Client: How does a small binder grip a surface where greasy side chains sit among arginines? My target is D,D-heptose 1,7-bisphosphate phosphatase from a Rhodospirillaceae bacterium.

The target sequence is: MKSGGKSGSRLRQNPEASVPVSFSPRGGLFLDRDGVVNVDRGYVHRPDQIEFVPGVFDLGRTAMRLNLPIMVITNQAGIARALYSPAQFHDLMDWMAARFAREGVAIARIEHSPWFPPGLTPPEGSELLAEWVRDSWWRKPGAGMVRRAAMAVGVDPAQSVLVGDRAGDIAAGREAGVRATIQFVPETPSPALDLVPDTPPGPAPDFGADYRCRRHEEVIEILERLYG

My starting design, an 83-residue minibinder, is: MSEETKKKAKELLSKIDFENLDKRMLKILIQGLKVVQPNEKVKAFLKSDAEEQRKIVYEAIEEMDEEIAEAFLRHIDNYLKNR

Co-folded model of the target and the binder:
């Protein structure tokens, strides 16, 4: 997983959930991980750090019922910062997929970007692994992970929905041409990114998504309207 | 990329009539181009003749990792078998 020439790592999840027979006109559900699947506490990388966002398993079961493969799309620059290894990330994703499977939810694919954007500076005294510093369309707001997951799973981005809690998520969805973008506003605000100015206190800005939701029950209602 | 995947790519692309692409094949090819370098490859493809279009798609396949190349080729193969 640390070849400098390859885009982010792919995790094999439930293959039966991810295998359409041909290039399908059907859509899928793209989910950001931190802030959407689990509460974002900054560089979450161990199972004991995971707190699932309320309603996420119900959202997953709704996607299964609506025949929407679930694809998780996550920026994981903690790898570049040596806060956790690619192996630790893969172990966490295997654990997470198994937990979703226990809840009746198949995750078709997980895409991540380990890349640290050039030109940003991590906190003083922290480590930055040069092999992971690259300007990359894989990292959101670029759409590389969305396009790769769509190709591998066999879904049409234009028939898909993307749910994310950061401006970069919404931008990635737009760049990929998804049917709808949903800004999720989690109860626990996402921590400021070390790499950019802190998020101001107060409600998350409107990123111009097609919908804005505070709870996964609201996301479910939107999916029912779009696909029901 | 394995020689088996390269051979499959050449075989499948030879079956595509790039002079008379239908809308569905065009969509499949463009989505493949977008996986590797969306703006540059798509722009070059759309303004190129059939011979160059085939070359652009083949080069895009070589830039994909093996899994994604196999998925892309499977989509092409399935369409060709069912059109």
């Amino acid at each position: 997983m640390k070849s400098g020439g390859k885009s982010g790592s792919r995790l094999r999840q439930n293959p039966e959930a991810s295998v359409p027979v041909s290039f399908s006109p059907r859509g899928g559900l793209f989910l950001d991980r931190d802030g959407v699947v689990n509460v974002d506490r900054g560089y979450v990388h161990r199972p004991d750090q995971i707190e699932f966002v309320p309603g996420v398993f119900d959202l997953g079961r709704t996607a299964m019922r609506l025949n929407l493969p679930i694809m998780v799309i996550t920026n994981q620059a903690g790898i570049a910062r040596a806060l956790y290894s690619p192996a630790q990330f893969h172990d966490l994703m295997d654990w997470m997929a198994a937990r979703f499977a226990r809840e009746g939810v198949a995750i078709a694919r997980i895409e991540h970007s380990p890349w640290f954007p050039p030109g940003l500076t991590p906190p003083e005294g922290s480590e930055l692994l040069a092999e992971w510093v690259r300007d990359s369309w894989w990292r959101k707001p670029g759409a590389g992970m969305v396009r790769r997951a769509a190709m591998a799973v066999g879904v049409d981005p234009a028939q898909s929905v993307l749910v994310g809690d950061r401006a970069g998520d919404i931008a990635a969805g737009r760049e990929a041409g998804v049917r709808a973008t949903i800004q999720f506003v989690p109860e626990t605000p996402s921590p400021a990114l070390d790499l950019v100015p802190d998020t101001p206190p107060g409600p998350a800005p409107d990123f111009g998504a097609d919908y804005r939701c505070r709870r996964h029950e609201e996301v479910i209602e939107i999916l029912e309207r779009l696909y029901g | 990329m394995s020689e088996e995947t390269k051979k499959k790519a050449k075989e499948l692309l030879s079956k595509i009539d790039f002079e008379n692409l239908d809308k569905r094949m065009l969509k499949i090819l463009i989505q493949g181009l977008k996986v590797v370098q969306p703006n540059e490859k798509v722009k070059a493809f759309l303004k190129s003749d059939a011979e160059e279009q085939r070359k652009i798609v083949y080069e895009a396949i070589e830039e994909m990792d093996e899994e994604i190349a196999e998925a892309f080729l499977r989509h092409i193969d399935n369409y060709l078998k069912n059109r």

Consultant: It has to cover the nonpolar groups while leaving the charges with partners or water. The target offers F23 on a loop, M151 and A152 on a helix, and R109, R147 and R148 nearby. Your binder meets them mainly with helices 2 and 5. Every structure and binding effect here is a computer prediction, with nothing measured.

Client: How does a candidate with Q37P and H75L rank against the start?

Consultant: Above it in predicted binding, so it becomes the current lead. Binder loop residue Q37 has no steady contact, whereas proline rests against target W137, although neighbouring P38 leaves target R147. On helix 5, H75 packs against target F23 and hydrogen-bonds to the backbone of F23 and M151; leucine gives that up and only grazes M151. Proline against an aromatic ring is a plausible gain, but neither edit can be credited alone.

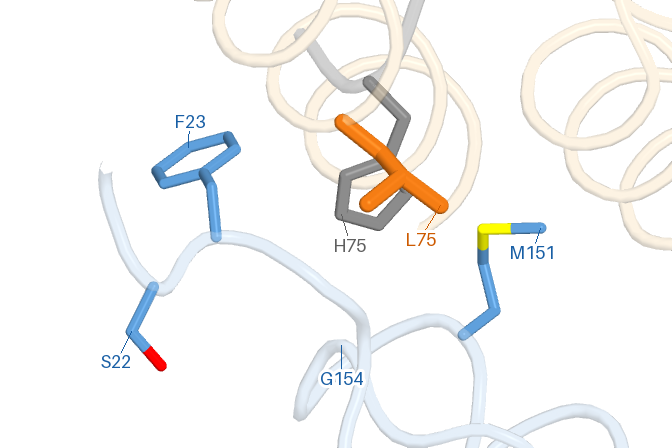
H75L near target S22, F23, M151 and G154, with the old side chain gray, the new one orange and target residues blue. The close-ups each come from a single predicted structure, whose polar contacts are dashed; the text follows the consensus of the predictions, so the two can differ.

Client: What effect does K27R have on binding?

Consultant: A neutral one, by prediction, so lysine stays. The pose shifts, but either side chain forms a salt bridge from helix 2 to target D156. Keeping the positive charge apparently preserves the pairing.

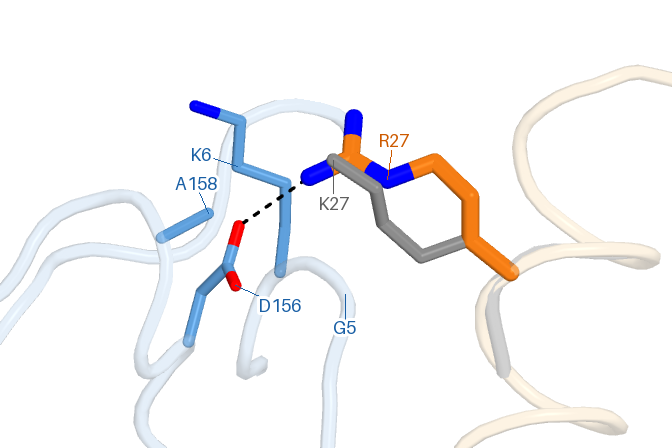
K27R with target G5, K6, D156 and A158, the old binder laid onto the new pose.

Client: Is R24I a downgrade from the current lead?

Consultant: No, a predicted upgrade, and it is carried forward. R24, on helix 2, has no steady partner. Isoleucine brushes target F23, and binder I68 gains contact with target M151. A nonpolar side chain probably suits the edge of that ring better than a charged one, though the direct contact is light.

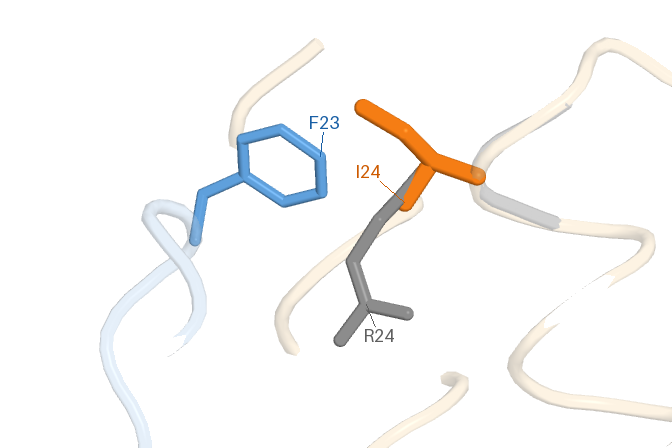
R24I beside target F23, the old binder laid onto the new pose.

Client: Would D49E impair recognition of the target?

Consultant: No, modelled recognition holds steady, and the current lead stands. Neither acid makes a lasting target contact from this binder loop. The pose moves and binder I68 loses target M151, with no evident cost.

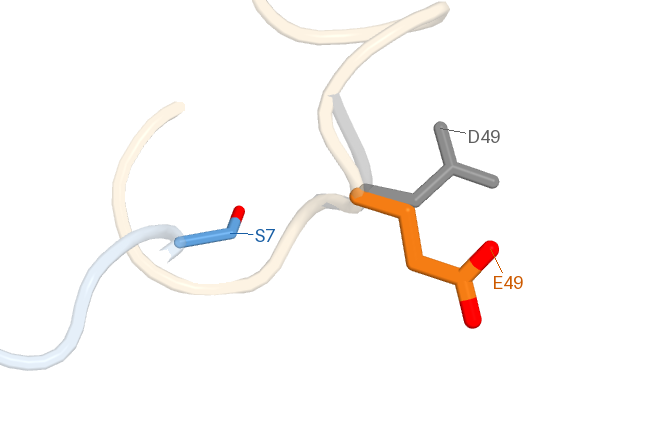
D49E with target S7, the old binder laid onto the new pose.

Client: Where does Q31F rank?

Consultant: Above the current lead in predicted binding, and it takes over. From helix 2, glutamine only skims target M151 and P157. Phenylalanine lies against both, plus F23, R147 and A150, so its flat ring seems to fill a largely nonpolar hollow. The pose adjusts: binder K23 and K27 reach target V21, with K27 hydrogen-bonding to its backbone. Binder Y79 and N82 leave target F23, and binder I68 leaves M151, yet the trade comes out ahead.

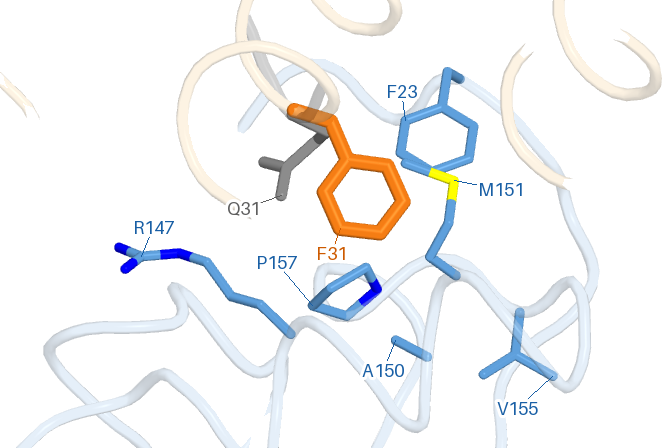
Q31F among target F23, R147, A150, M151, V155 and P157.

Client: How would you characterise I24M?

Consultant: Unfavourable: computed binding suffers, so isoleucine stays. Both side chains sit against target F23, but with methionine the pose shifts and binder K23 and K27 lose target V21, hydrogen bond included. The stiffer, branched isoleucine may hold that arrangement better.

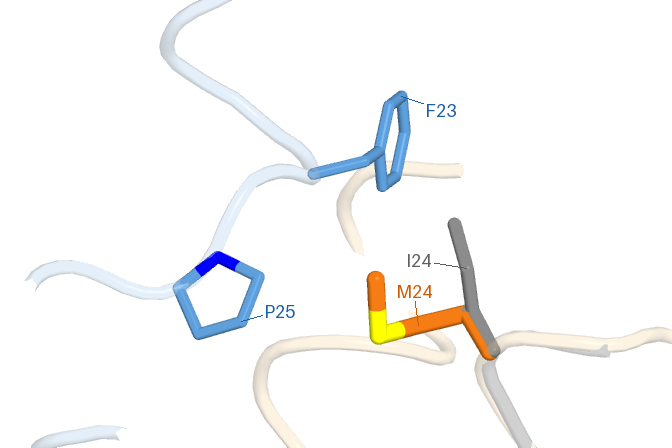
I24M near target F23 and P25, the old binder laid onto the new pose.

Client: Should I consider I68E a downgrade?

Consultant: Yes, a large predicted one, and it is dropped. I68, on helix 5, nestles against target R148 and A152. The glutamate version cannot be placed on the target with confidence, so its contacts are unknown. An acid might seem a natural partner for arginine, but this spot probably needs nonpolar cover, and burying a charge is costly.

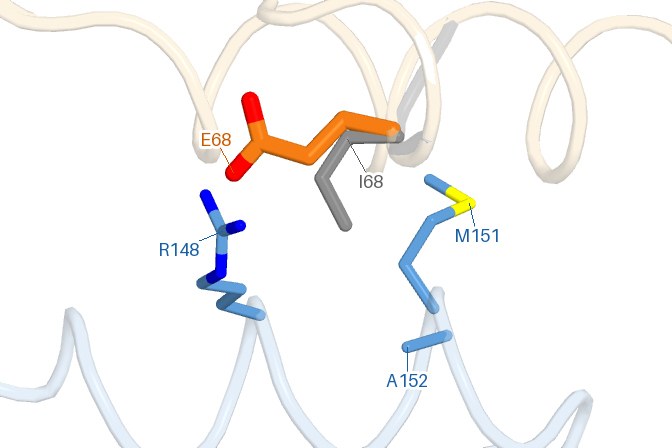
I68E with target R148, M151 and A152, the variant laid onto the earlier design's pose.

Client: Suppose I say that F31M with P37E impairs recognition. True?

Consultant: True in the prediction, so neither is kept. Methionine only glances off target M151, V155, D156 and P157, where the ring packed firmly, and glutamate loses proline's contact with target W137. As the pose shifts, binder K23 leaves target V21 and binder I24 leaves target F23, while K27 loses its hydrogen bond to V21 and picks up contact with target D156. Either edit could be responsible, or both.

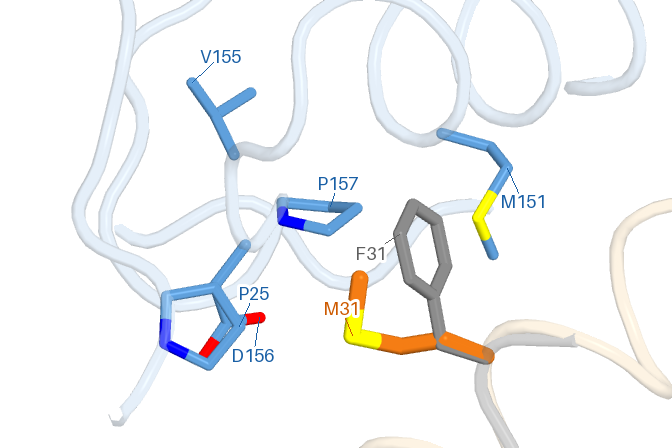
F31M with target P25, M151, V155, D156 and P157, the old binder laid onto the new pose.

Client: How does K34H compare with the current lead?

Consultant: Level in predicted binding, so K34 remains. This helix 2 lysine lies against target R147, putting like charges close together. Histidine keeps the packing without that repulsion, but binder K23 loses target V21 and binder E67 loses its salt bridge to target R148. The gain and losses may cancel.

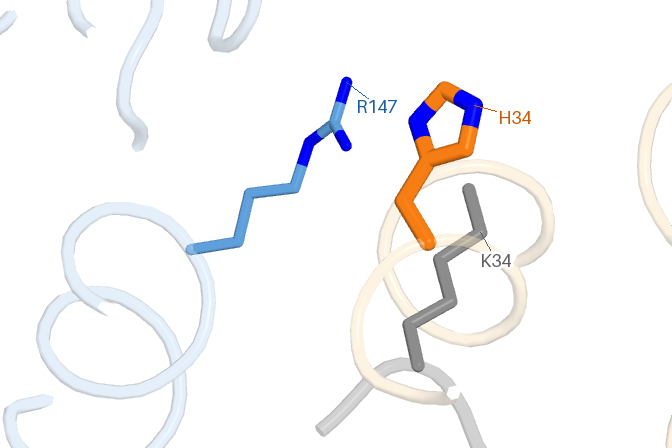
K34H beside target R147.

Client: What does P37Y do to binding?

Consultant: It is expected to weaken it, and proline stays. Proline touches target W137, while tyrosine finds no steady partner despite its aromatic ring. Like glutamine and glutamate, it misses the tryptophan, which suggests that proline's compact shape or its restraint on the loop makes the contact possible.

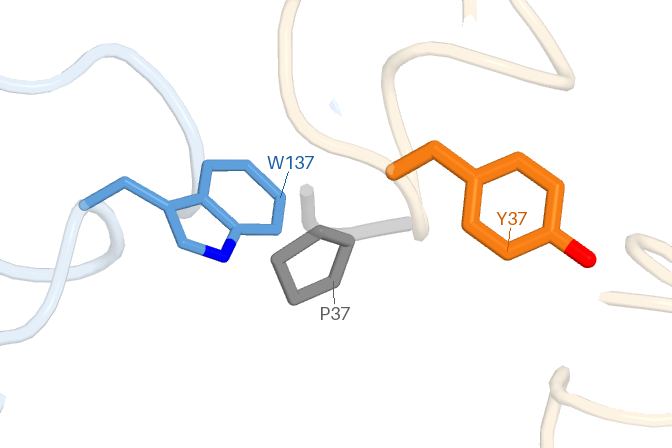
P37Y near target W137.

Client: Is F72L a step down?

Consultant: Yes, a steep one by prediction, so it is set aside. Both residues contact target M151 from helix 5, and the contact that disappears is between binder L75 and target F23, which the current lead makes. That hardly explains so large a drop. The ring may suit methionine's sulfur better, or brace the binder's helices.

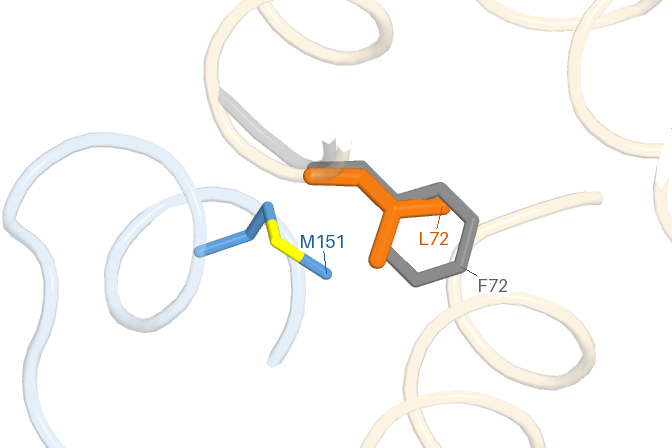
F72L beside target M151, the old binder laid onto the new pose.

Client: Would K27D hurt recognition?

Consultant: Yes, modelled recognition is impaired, and lysine is retained. In the current lead, K27 lies along target V21 and F23 and hydrogen-bonds to the V21 backbone. Aspartate keeps only F23, in a shifted pose. It is short and cannot donate that bond, whereas arginine, tolerated in an earlier pose, shares lysine's reach and charge.

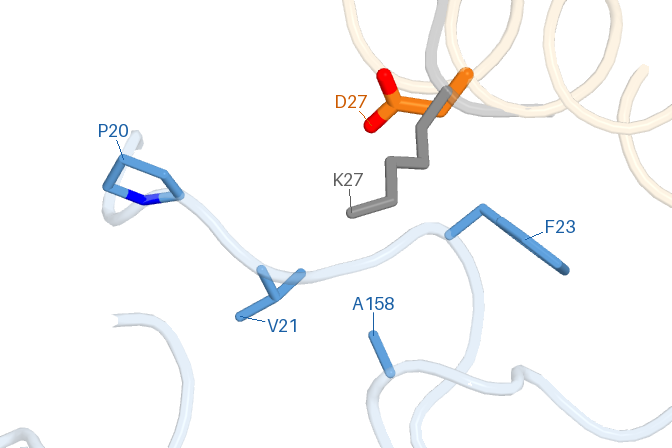
K27D with target P20, V21, F23 and A158.

Client: Where would you place E67L?

Consultant: Below the current lead in predicted binding, so glutamate stays. From helix 5, E67 forms salt bridges with target R109 and R148, while leucine makes no lasting contact. Although it is next to I68, this position evidently needs charge.

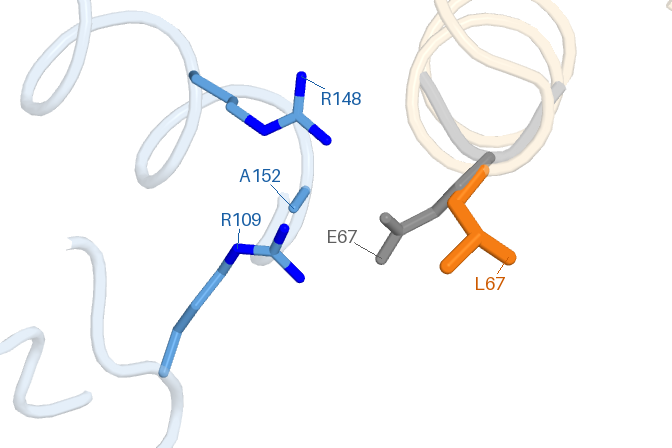
E67L with target R109, R148 and A152.

Client: And the effect of F31W?

Consultant: Strongly unfavourable for computed binding, so it is not adopted. Tryptophan keeps target A150, M151 and P157 and hydrogen-bonds to the R147 backbone, but loses phenylalanine's packing on F23 and R147. Binder K23 also leaves target V21. The larger ring probably fits the hollow poorly, and a hydrogen bond does not compensate.

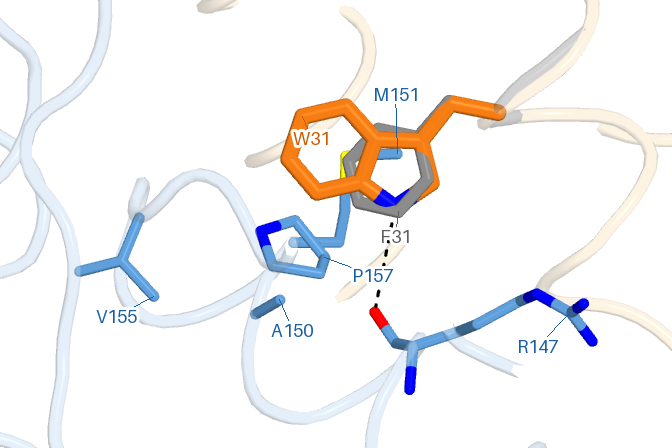
F31W among target R147, A150, M151, V155 and P157, the old binder laid onto the new pose.

Client: Does F31I count as a downgrade?

Consultant: Yes, a large one in the prediction, and phenylalanine stays. Isoleucine gives up the ring's broad packing and merely grazes target M151. The pose shifts, and binder K23 and K27 both lose target V21. Being nonpolar seems insufficient: of the residues tried here, only phenylalanine packs against both target F23 and the helix bearing M151.

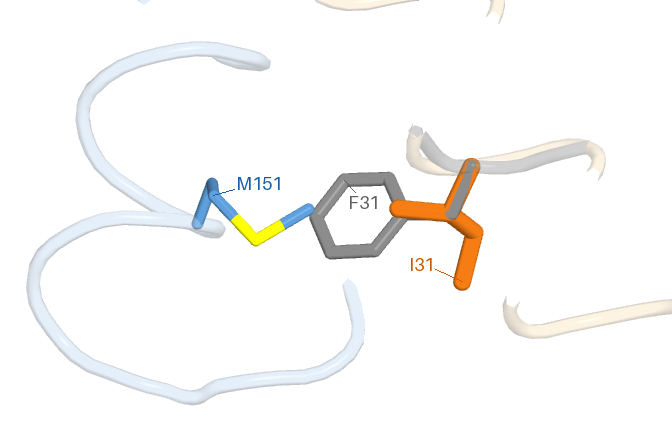
F31I beside target M151, the old binder laid onto the new pose.

Client: Which design is best overall?

Consultant: The one carrying R24I, Q31F, Q37P and H75L. Its predicted binding is far better than the start's, and its interface is modelled with confidence.

Its sequence is: MSEETKKKAKELLSKIDFENLDKIMLKILIFGLKVVPPNEKVKAFLKSDAEEQRKIVYEAIEEMDEEIAEAFLRLIDNYLKNR

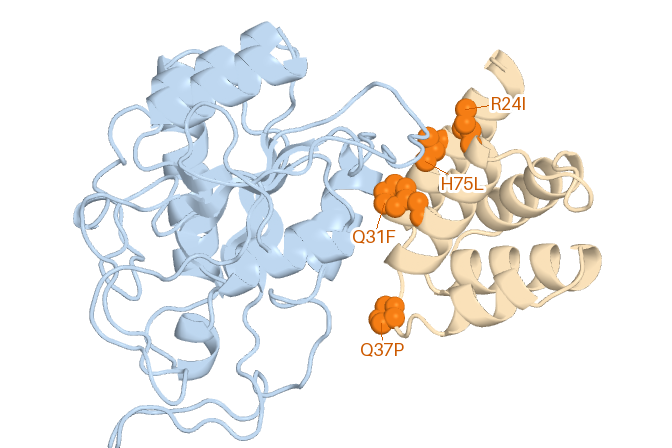
The whole final complex, with the target pale blue, the binder pale orange and side chains that differ from the start as orange spheres.

Client: So what does this target want from a binder?

Consultant: The predictions favor a closely fitted nonpolar centre with charges at its rim. Binder F31 spans target F23, M151 and their neighbours, while F72 and I68 cover M151 and A152. Binder I24, I28 and L75 surround target F23, and V35 and A71 add to the cover on M151, though I28, V35 and A71 are untested and L75 is never tested alone.

Around that centre, they favor proline at binder position 37 against target W137, a long positive side chain at 27, and an acid at 67 facing target R109 and R148. Positions 34 and 49 tolerate the edits tried. They disfavor acids at 27 or 68, a nonpolar residue at 67, and the assumption that one greasy side chain can stand in for another: methionine at 24, leucine at 72, and tryptophan or isoleucine at 31 all weaken predicted binding.